A phenylalanine, one of an adjacent pair in a loop, marked the site studied on this glycosyltransferase family 2 protein from Flavobacteriales. The binder was a nanobody (VHH).

Target sequence: MLSILIPVYNYAVSSLVEIVYKQALECNIPFEIICLDDASQFFLSENQKINQLKNTTYFILDKNIGRSAIRNLLARKAVYENLLFLDADTIPVTGNFISNCPRLY

Starting nanobody: QVQLVESGGGLVQAGGSLRLSCAASGFTFSRSTMGWYRQAPGKEREFVAAIQIGTGSTYYADSVKGRFTISRDNAKNTVYLQMNSLKPEDTAVYYCAVIRRYTDDDVSGDNYWGQGTQVTVSS

Backbone model:
Amino acid sequence: MLSILIPVYNYAVSSLVEIVYKQALECNIPFEIICLDDASQFFLSENQKINQLKNTTYFILDKNIGRSAIRNLLARKAVYENLLFLDADTIPVTGNFISNCPRLY
Amino acid sequence: QVQLVESGGGLVQAGGSLRLSCAASGFTFSRSTMGWYRQAPGKEREFVAAIQIGTGSTYYADSVKGRFTISRDNAKNTVYLQMNSLKPEDTAVYYCAVIRRYTDDDVSGDNYWGQGTQVTVSS
Repeated sequence: MLSILIPVYNYAVSSLVEIVYKQALECNIPFEIICLDDASQFFLSENQKINQLKNTTYFILDKNIGRSAIRNLLARKAVYENLLFLDADTIPVTGNFISNCPRLY
Repeated sequence: QVQLVESGGGLVQAGGSLRLSCAASGFTFSRSTMGWYRQAPGKEREFVAAIQIGTGSTYYADSVKGRFTISRDNAKNTVYLQMNSLKPEDTAVYYCAVIRRYTDDDVSGDNYWGQGTQVTVSS
């Protein structure tokens, strides 16, 4: 059971999240994807498309709170015991970063 | 060291076009978000356009939407600003920037800035 946690600031993550979502579905485990946007100026409309996916949330904070604070907030919002933090600039085409998800349990 | 070198500025008549270039080095270009800002005399620096290099996603200030196009060439680590239908109010120093991102502690708290290139639009 896996919570995938993505801090976002001025970065388009919809493509990353779609790929991660498909790979997480292939793991056949309960999962969620939580994206918190630290009051970005850019890409908000593109990123909000993420909310169309099941088990997936993109939420925009009212204020920039900084990387450490937003990671703590993400951890508090997570409902599963296993946490996976992903950077917004992760390149998912390698296929390695989710390929081991059955082994995490 | 992050290095940003702008070129392509100059004097142009209203309605004309210019293409700005920004050659980038000293960071992972493919993972960055880059942009253009401008500063007119006596005014604060303002946002013009941004591009996420990896995905090609773009964002524009309302004042330039439909007239300016930001693009990149990944092979040359270069970002461009194509400026069409130029107006006298587009006159400014144009700055290339690496936009502050969240993904690690490489962020210095402010954008990384180029030296700027002057664009002057005469009526």

All structures and binding effects here were predicted by a model, and none was measured. Each variant was compared with its parent, the best design at that point. Numbering is sequential along each chain and follows no antibody scheme.

## Variant 1

R31H+Y59R+R101E+Y102W ranked lower than the starting design. The mutations touched all three binding loops (CDRs), reversing a charge and enlarging an aromatic ring in CDR3. Neither design could be placed reliably on the target, so contacts offered no explanation.

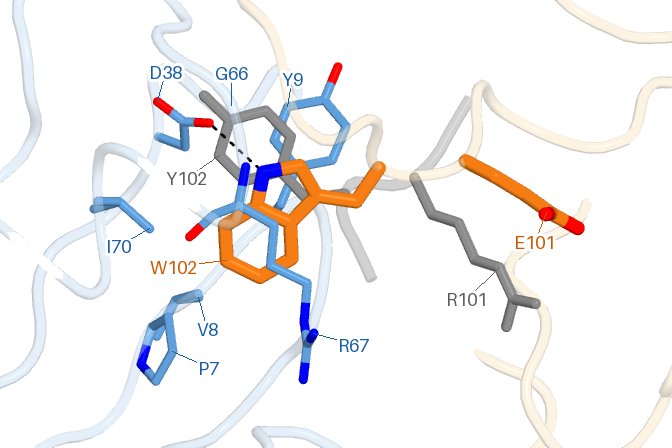
Y102W and R101E near target Y9, D38 and R67, with the old binder laid onto the new pose, old side chains gray, new ones orange and target residues blue. Each close-up shows one of several predicted models, with close polar atoms joined by dashes; the text counts only contacts that most of the models share.

## Variant 2

T58A+R100E+R101P+T103Y also ranked below the start. It trimmed a CDR2 threonine, while CDR3 lost two arginines and gained an acid, a rigid proline and a tyrosine. The binding mode remained uncertain, leaving the cause open.

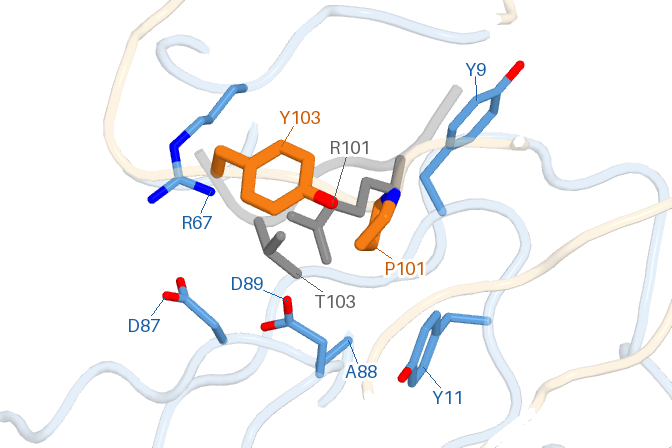
T103Y and R101P near target Y9, Y11, R67 and D89.

## Variant 3

Q52Y was predicted to destabilize the complex. A flexible amide in CDR2 became a bulky ring, but there was no trustworthy pose in which to judge its fit.

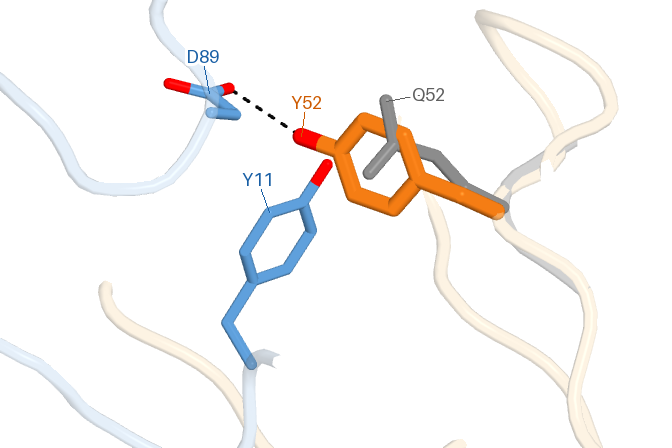
Q52Y near target Y11 and D89, with the old binder laid onto the new pose.

## Variant 4

Y59D ranked far higher and became the parent. A well-defined pose appeared, with the CDR2 aspartate lying against target F42 and F43 and hydrogen bonding to the F43 backbone. A short side chain able to accept that bond may have helped this design settle beside the rings, although the tyrosine's earlier contacts were unknown.

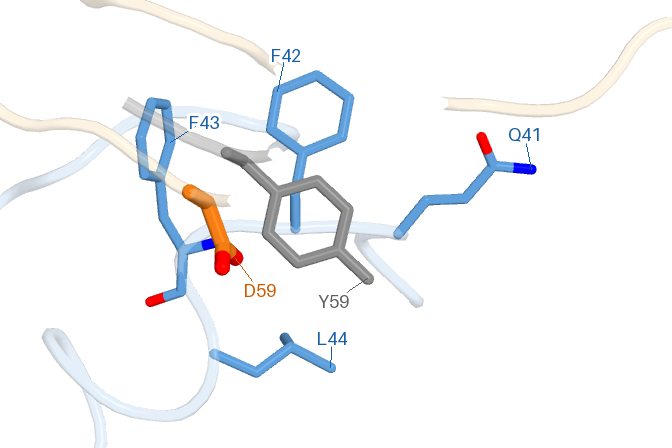
Y59D beside target Q41, F42, F43 and L44.

## Variant 5

A50W was predicted to destabilize the complex severely. The CDR2 alanine had rested against target F42, and with tryptophan the nanobody no longer had a reliable placement. The space beside that ring was probably too tight for an indole.

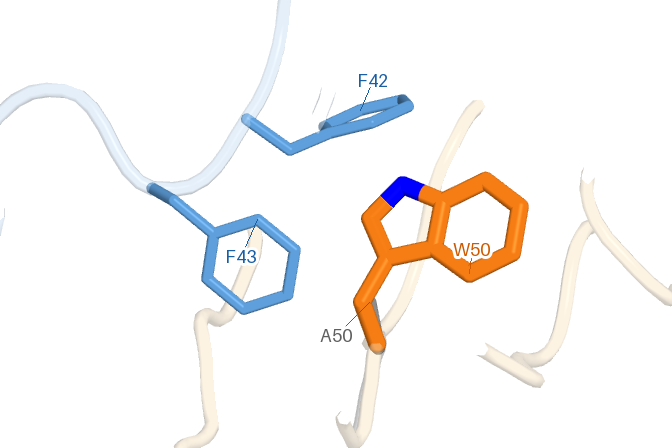
A50W beside target F42 and F43.

## Variant 6

S57I+D59S+Y102L+D105G ranked lower. In CDR2, I57 traded serine's hydrogen bond to target E46 for wider packing, while S59 kept the aspartate's contacts. In CDR3, Y102 had nestled among target P7, V8, Y9, D38, G66, R67 and I70, hydrogen bonding to D38 and the backbones of G66 and R67. Leucine touched only Y9 and R67, and binder G105 lost a hydrogen bond to target S68. Removing the tyrosine was a plausible cause, though it was not isolated.

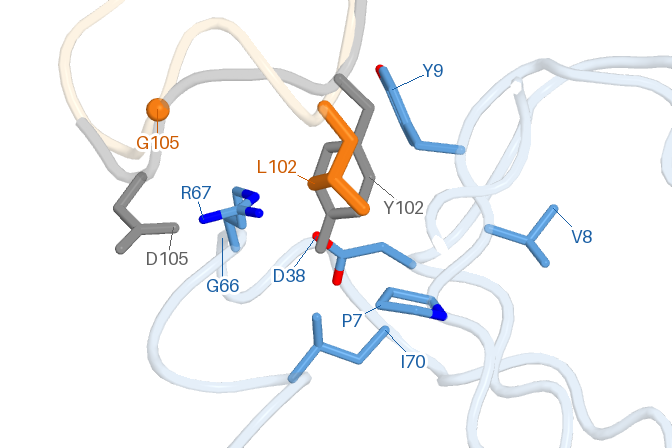
Y102L and D105G with target Y9, D38, R67 and their neighbours.

## Variant 7

D105S left the ranking essentially unchanged and was not kept. The CDR3 serine only grazed target R67 and lost the aspartate's hydrogen bond to target S68. Binder D106 may have compensated by bonding to S68 and, backbone to backbone, to R67.

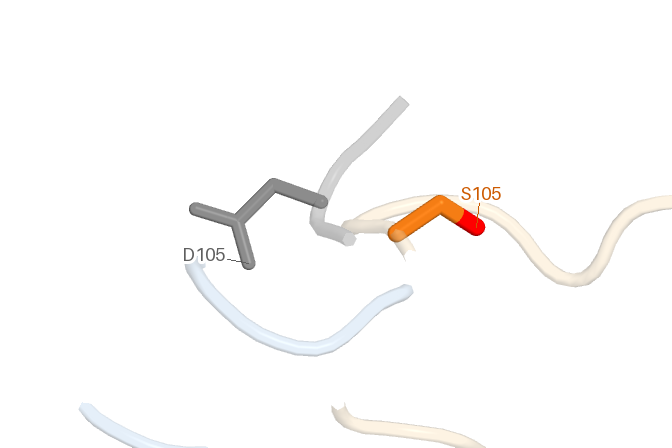
D105S, with the old binder laid onto the new pose and no target residue near enough to draw.

## Variant 8

Y102A ranked below the parent. Alanine retained contact with target Y9 alone and lost the hydrogen bonds to target D38, G66 and R67. This single mutation suggested that the tyrosine's ring, its hydroxyl or both helped hold CDR3 in the pocket.

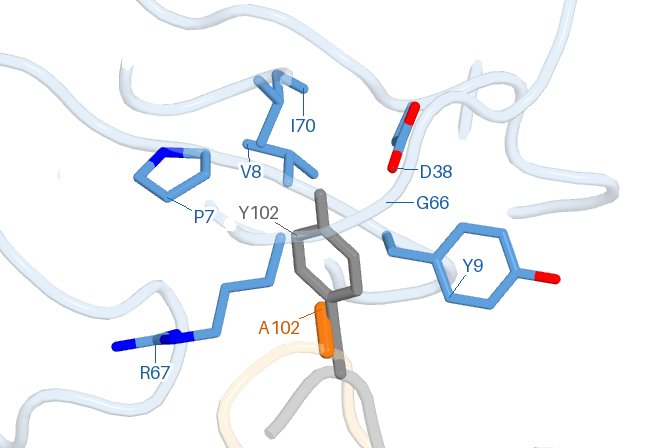
Y102A among target P7, Y9, D38, G66 and R67.

## Variant 9

With Y102E, the complex was predicted to be less stable. Glutamate likewise reached only target Y9, so length and polarity did not substitute for the phenol ring. Its negative charge may also have been unwelcome near target D38.

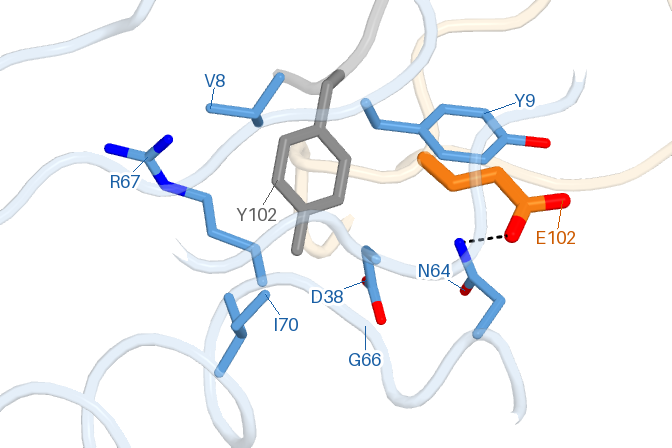
Y102E among target Y9, D38, N64 and R67.

## Variant 10

T33V was predicted to stabilize the complex and was carried forward. The CDR1 threonine had touched target F43, whereas valine reached Y11 and F42 as well. Exchanging a hydroxyl for a methyl probably suited this aromatic patch. Elsewhere, binder I99 met target N10, and hydrogen bonds formed from the binder's R31 backbone to target Y11 and from binder Y37 to target Q41.

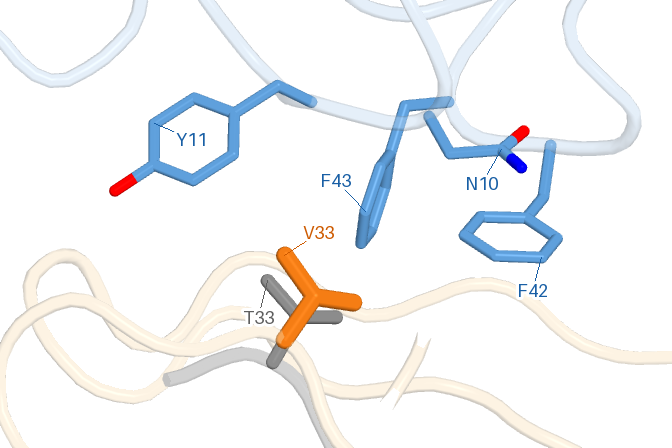
T33V beside target N10, Y11, F42 and F43.

## Variant 11

R31Y+A50T ranked about level with the parent, which was retained. In CDR1, Y31 kept the backbone hydrogen bond to target Y11 but exchanged a salt bridge with target D89 for packing against I91. In CDR2, T50 touched target F43 as well as F42. The contacts of binder Y37 and I99 disappeared, so gains and losses may have cancelled.

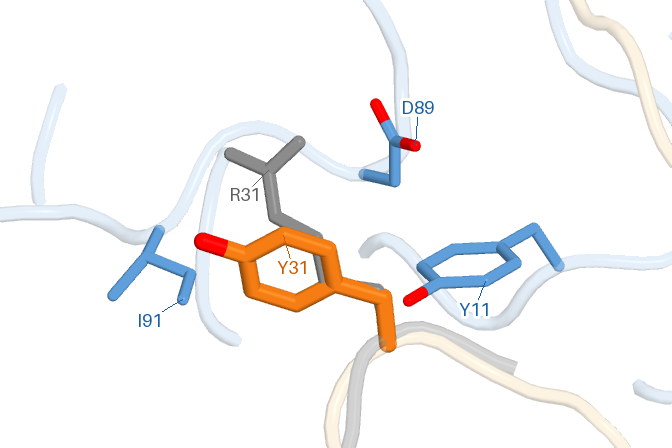
R31Y near target Y11, D89 and I91.

## Variant 12

R101L+Y102M+D105F+S108R, all in CDR3, ranked lower. The pose shifted, and L101 lost arginine's contact with target Y11 and salt bridge with D89. Binder M102 left the tyrosine's pocket, while F105, at a previously unengaged position, settled against target P7, V8, Y9, D38 and R67. Binder residue 108 still made no lasting contact. Phenylalanine may have been an incomplete substitute without the hydrogen bond to target D38, but the individual effects could not be separated.

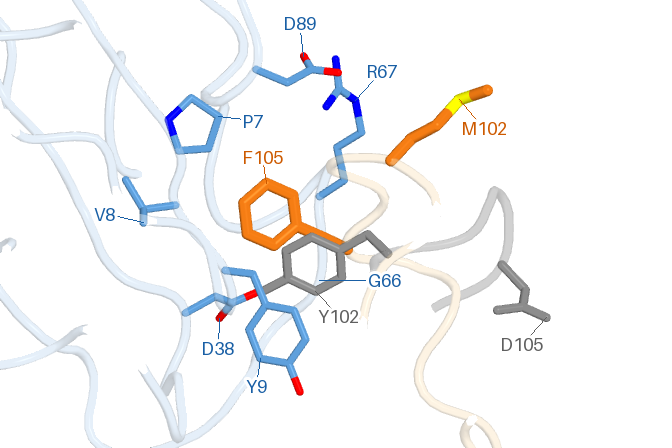
Y102M and D105F near target Y9, D38, R67 and D89, with the old binder laid onto the new pose.

## Variant 13

T103G+S108D ranked higher and became the parent. Direct contacts explained little: G103, like the threonine, only brushed the target, and neither S108 nor D108 engaged it steadily. The binder's R100 backbone gained a hydrogen bond to target N10, while binder Y37 and A50 lost contacts. Glycine may have let CDR3 bend more favorably, though neither mutation was tested alone.

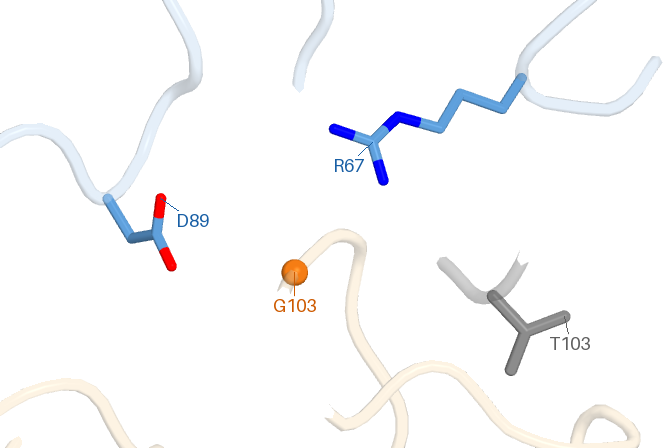
T103G near target R67 and D89, with the old binder laid onto the new pose.

## Variant 14

R101F made little difference to predicted stability and was not adopted. Arginine had lain against target Y11 and formed a salt bridge with D89, whereas phenylalanine contacted N10, Y11 and D89. That packing, with new hydrogen bonds from binder Y102 and D104, may have offset the lost charge pair.

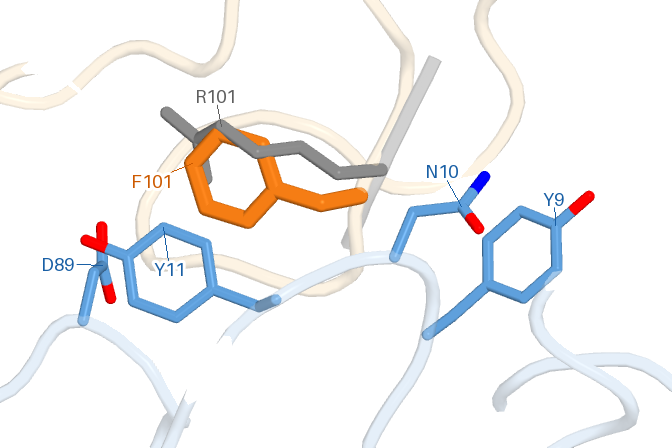
R101F beside target Y9, N10, Y11 and D89.

## Variant 15

R101H ranked about the same, leaving the parent in place. Histidine lay against target Y11 and D89 and replaced the salt bridge with a hydrogen bond. A full positive charge seemed dispensable here when the side chain still covered this surface.

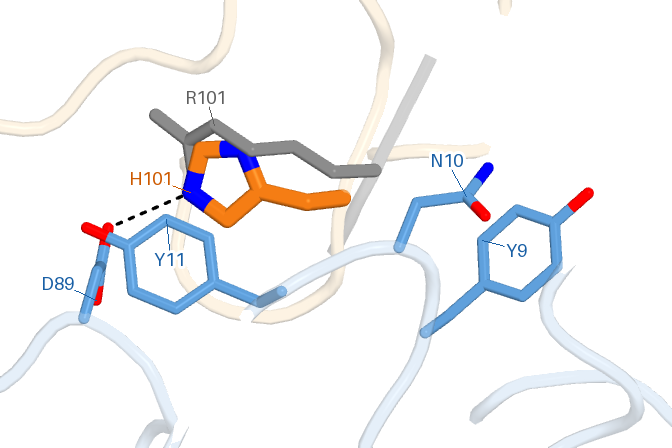
R101H beside target Y9, N10, Y11 and D89.

## Variant 16

D59Y+R100F+R101F+D104S was predicted to stabilize the complex, and all four mutations were kept. Binder F100 lay on target Y9 as arginine had, and F101 covered target N10, Y11 and D89. Where D104 had only skimmed target D89, S104 hydrogen bonded to it and contacted target D87, plausibly relieving repulsion between acids. Binder Y102 gained hydrogen bonds to the backbones of target Y9 and R67.

The restored Y59 touched only target F42, so the aspartate's bond to F43 was apparently unnecessary in this background. R101F alone had been neutral, and no single mutation could be credited.

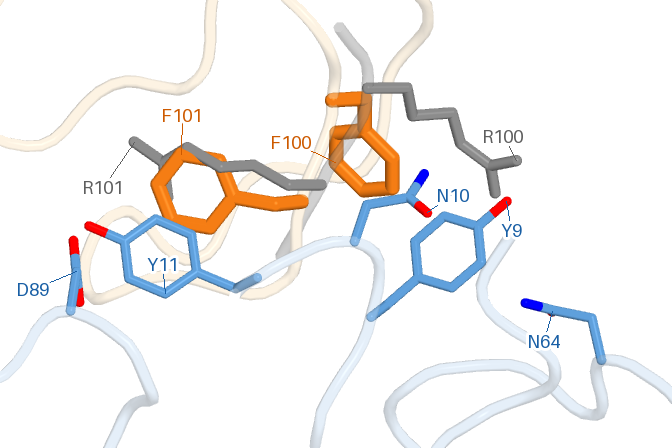
R101F and R100F near target Y9, N10, Y11, N64 and D89.

## Variant 17

Y102D ranked far lower. The tyrosine had contacted target P7, Y9, D38 and R67, and with aspartate no dependable pose remained. A short acid probably left the pocket unfilled and repelled target D38, consistent with the earlier loss for glutamate.

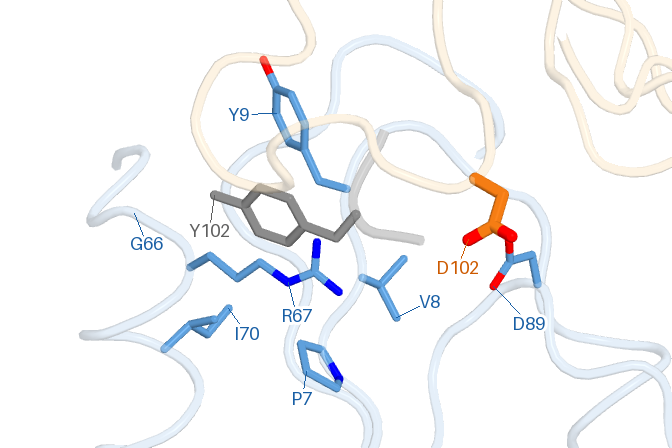
Y102D near target P7, Y9, R67 and D89, with the variant laid onto the earlier design's pose.

## The final design and the target's preferences

Variant 16 was the best overall, ranking far above the start with a confidently predicted interface. It carried T33V+R100F+R101F+T103G+D104S+S108D, with position 59 back at tyrosine.

Final nanobody: QVQLVESGGGLVQAGGSLRLSCAASGFTFSRSVMGWYRQAPGKEREFVAAIQIGTGSTYYADSVKGRFTISRDNAKNTVYLQMNSLKPEDTAVYYCAVIFFYGSDDVDGDNYWGQGTQVTVSS

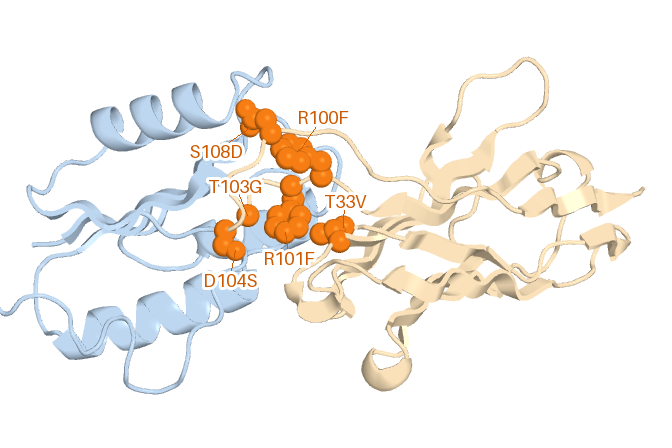
The final complex, with the target pale blue, the binder pale orange and side chains that differ from the start as orange spheres.

The predictions most consistently favored tyrosine at binder position 102, packed among target P7, Y9 and R67 and hydrogen bonded to D38. Against target Y11, F42 and F43 they favored a largely nonpolar face, with valine preferred to threonine at binder position 33, supported by F47, Y59 and I99. Around it, binder Q52 bonded to the target's A12 backbone, S57 to target E46, and R31 to target Y11 and D89. Aspartate at binder position 59 helped the starting design greatly but was later replaceable.

Binder position 101 accepted arginine, histidine or phenylalanine against target Y11. Near target D87 and D89, the predictions favored small, uncharged residues at binder positions 103 and 104, though only as parts of combined mutations. They argued against tryptophan at binder position 50, tyrosine at 52 (tried only in the starting design), and every tested replacement of Y102, including both acids.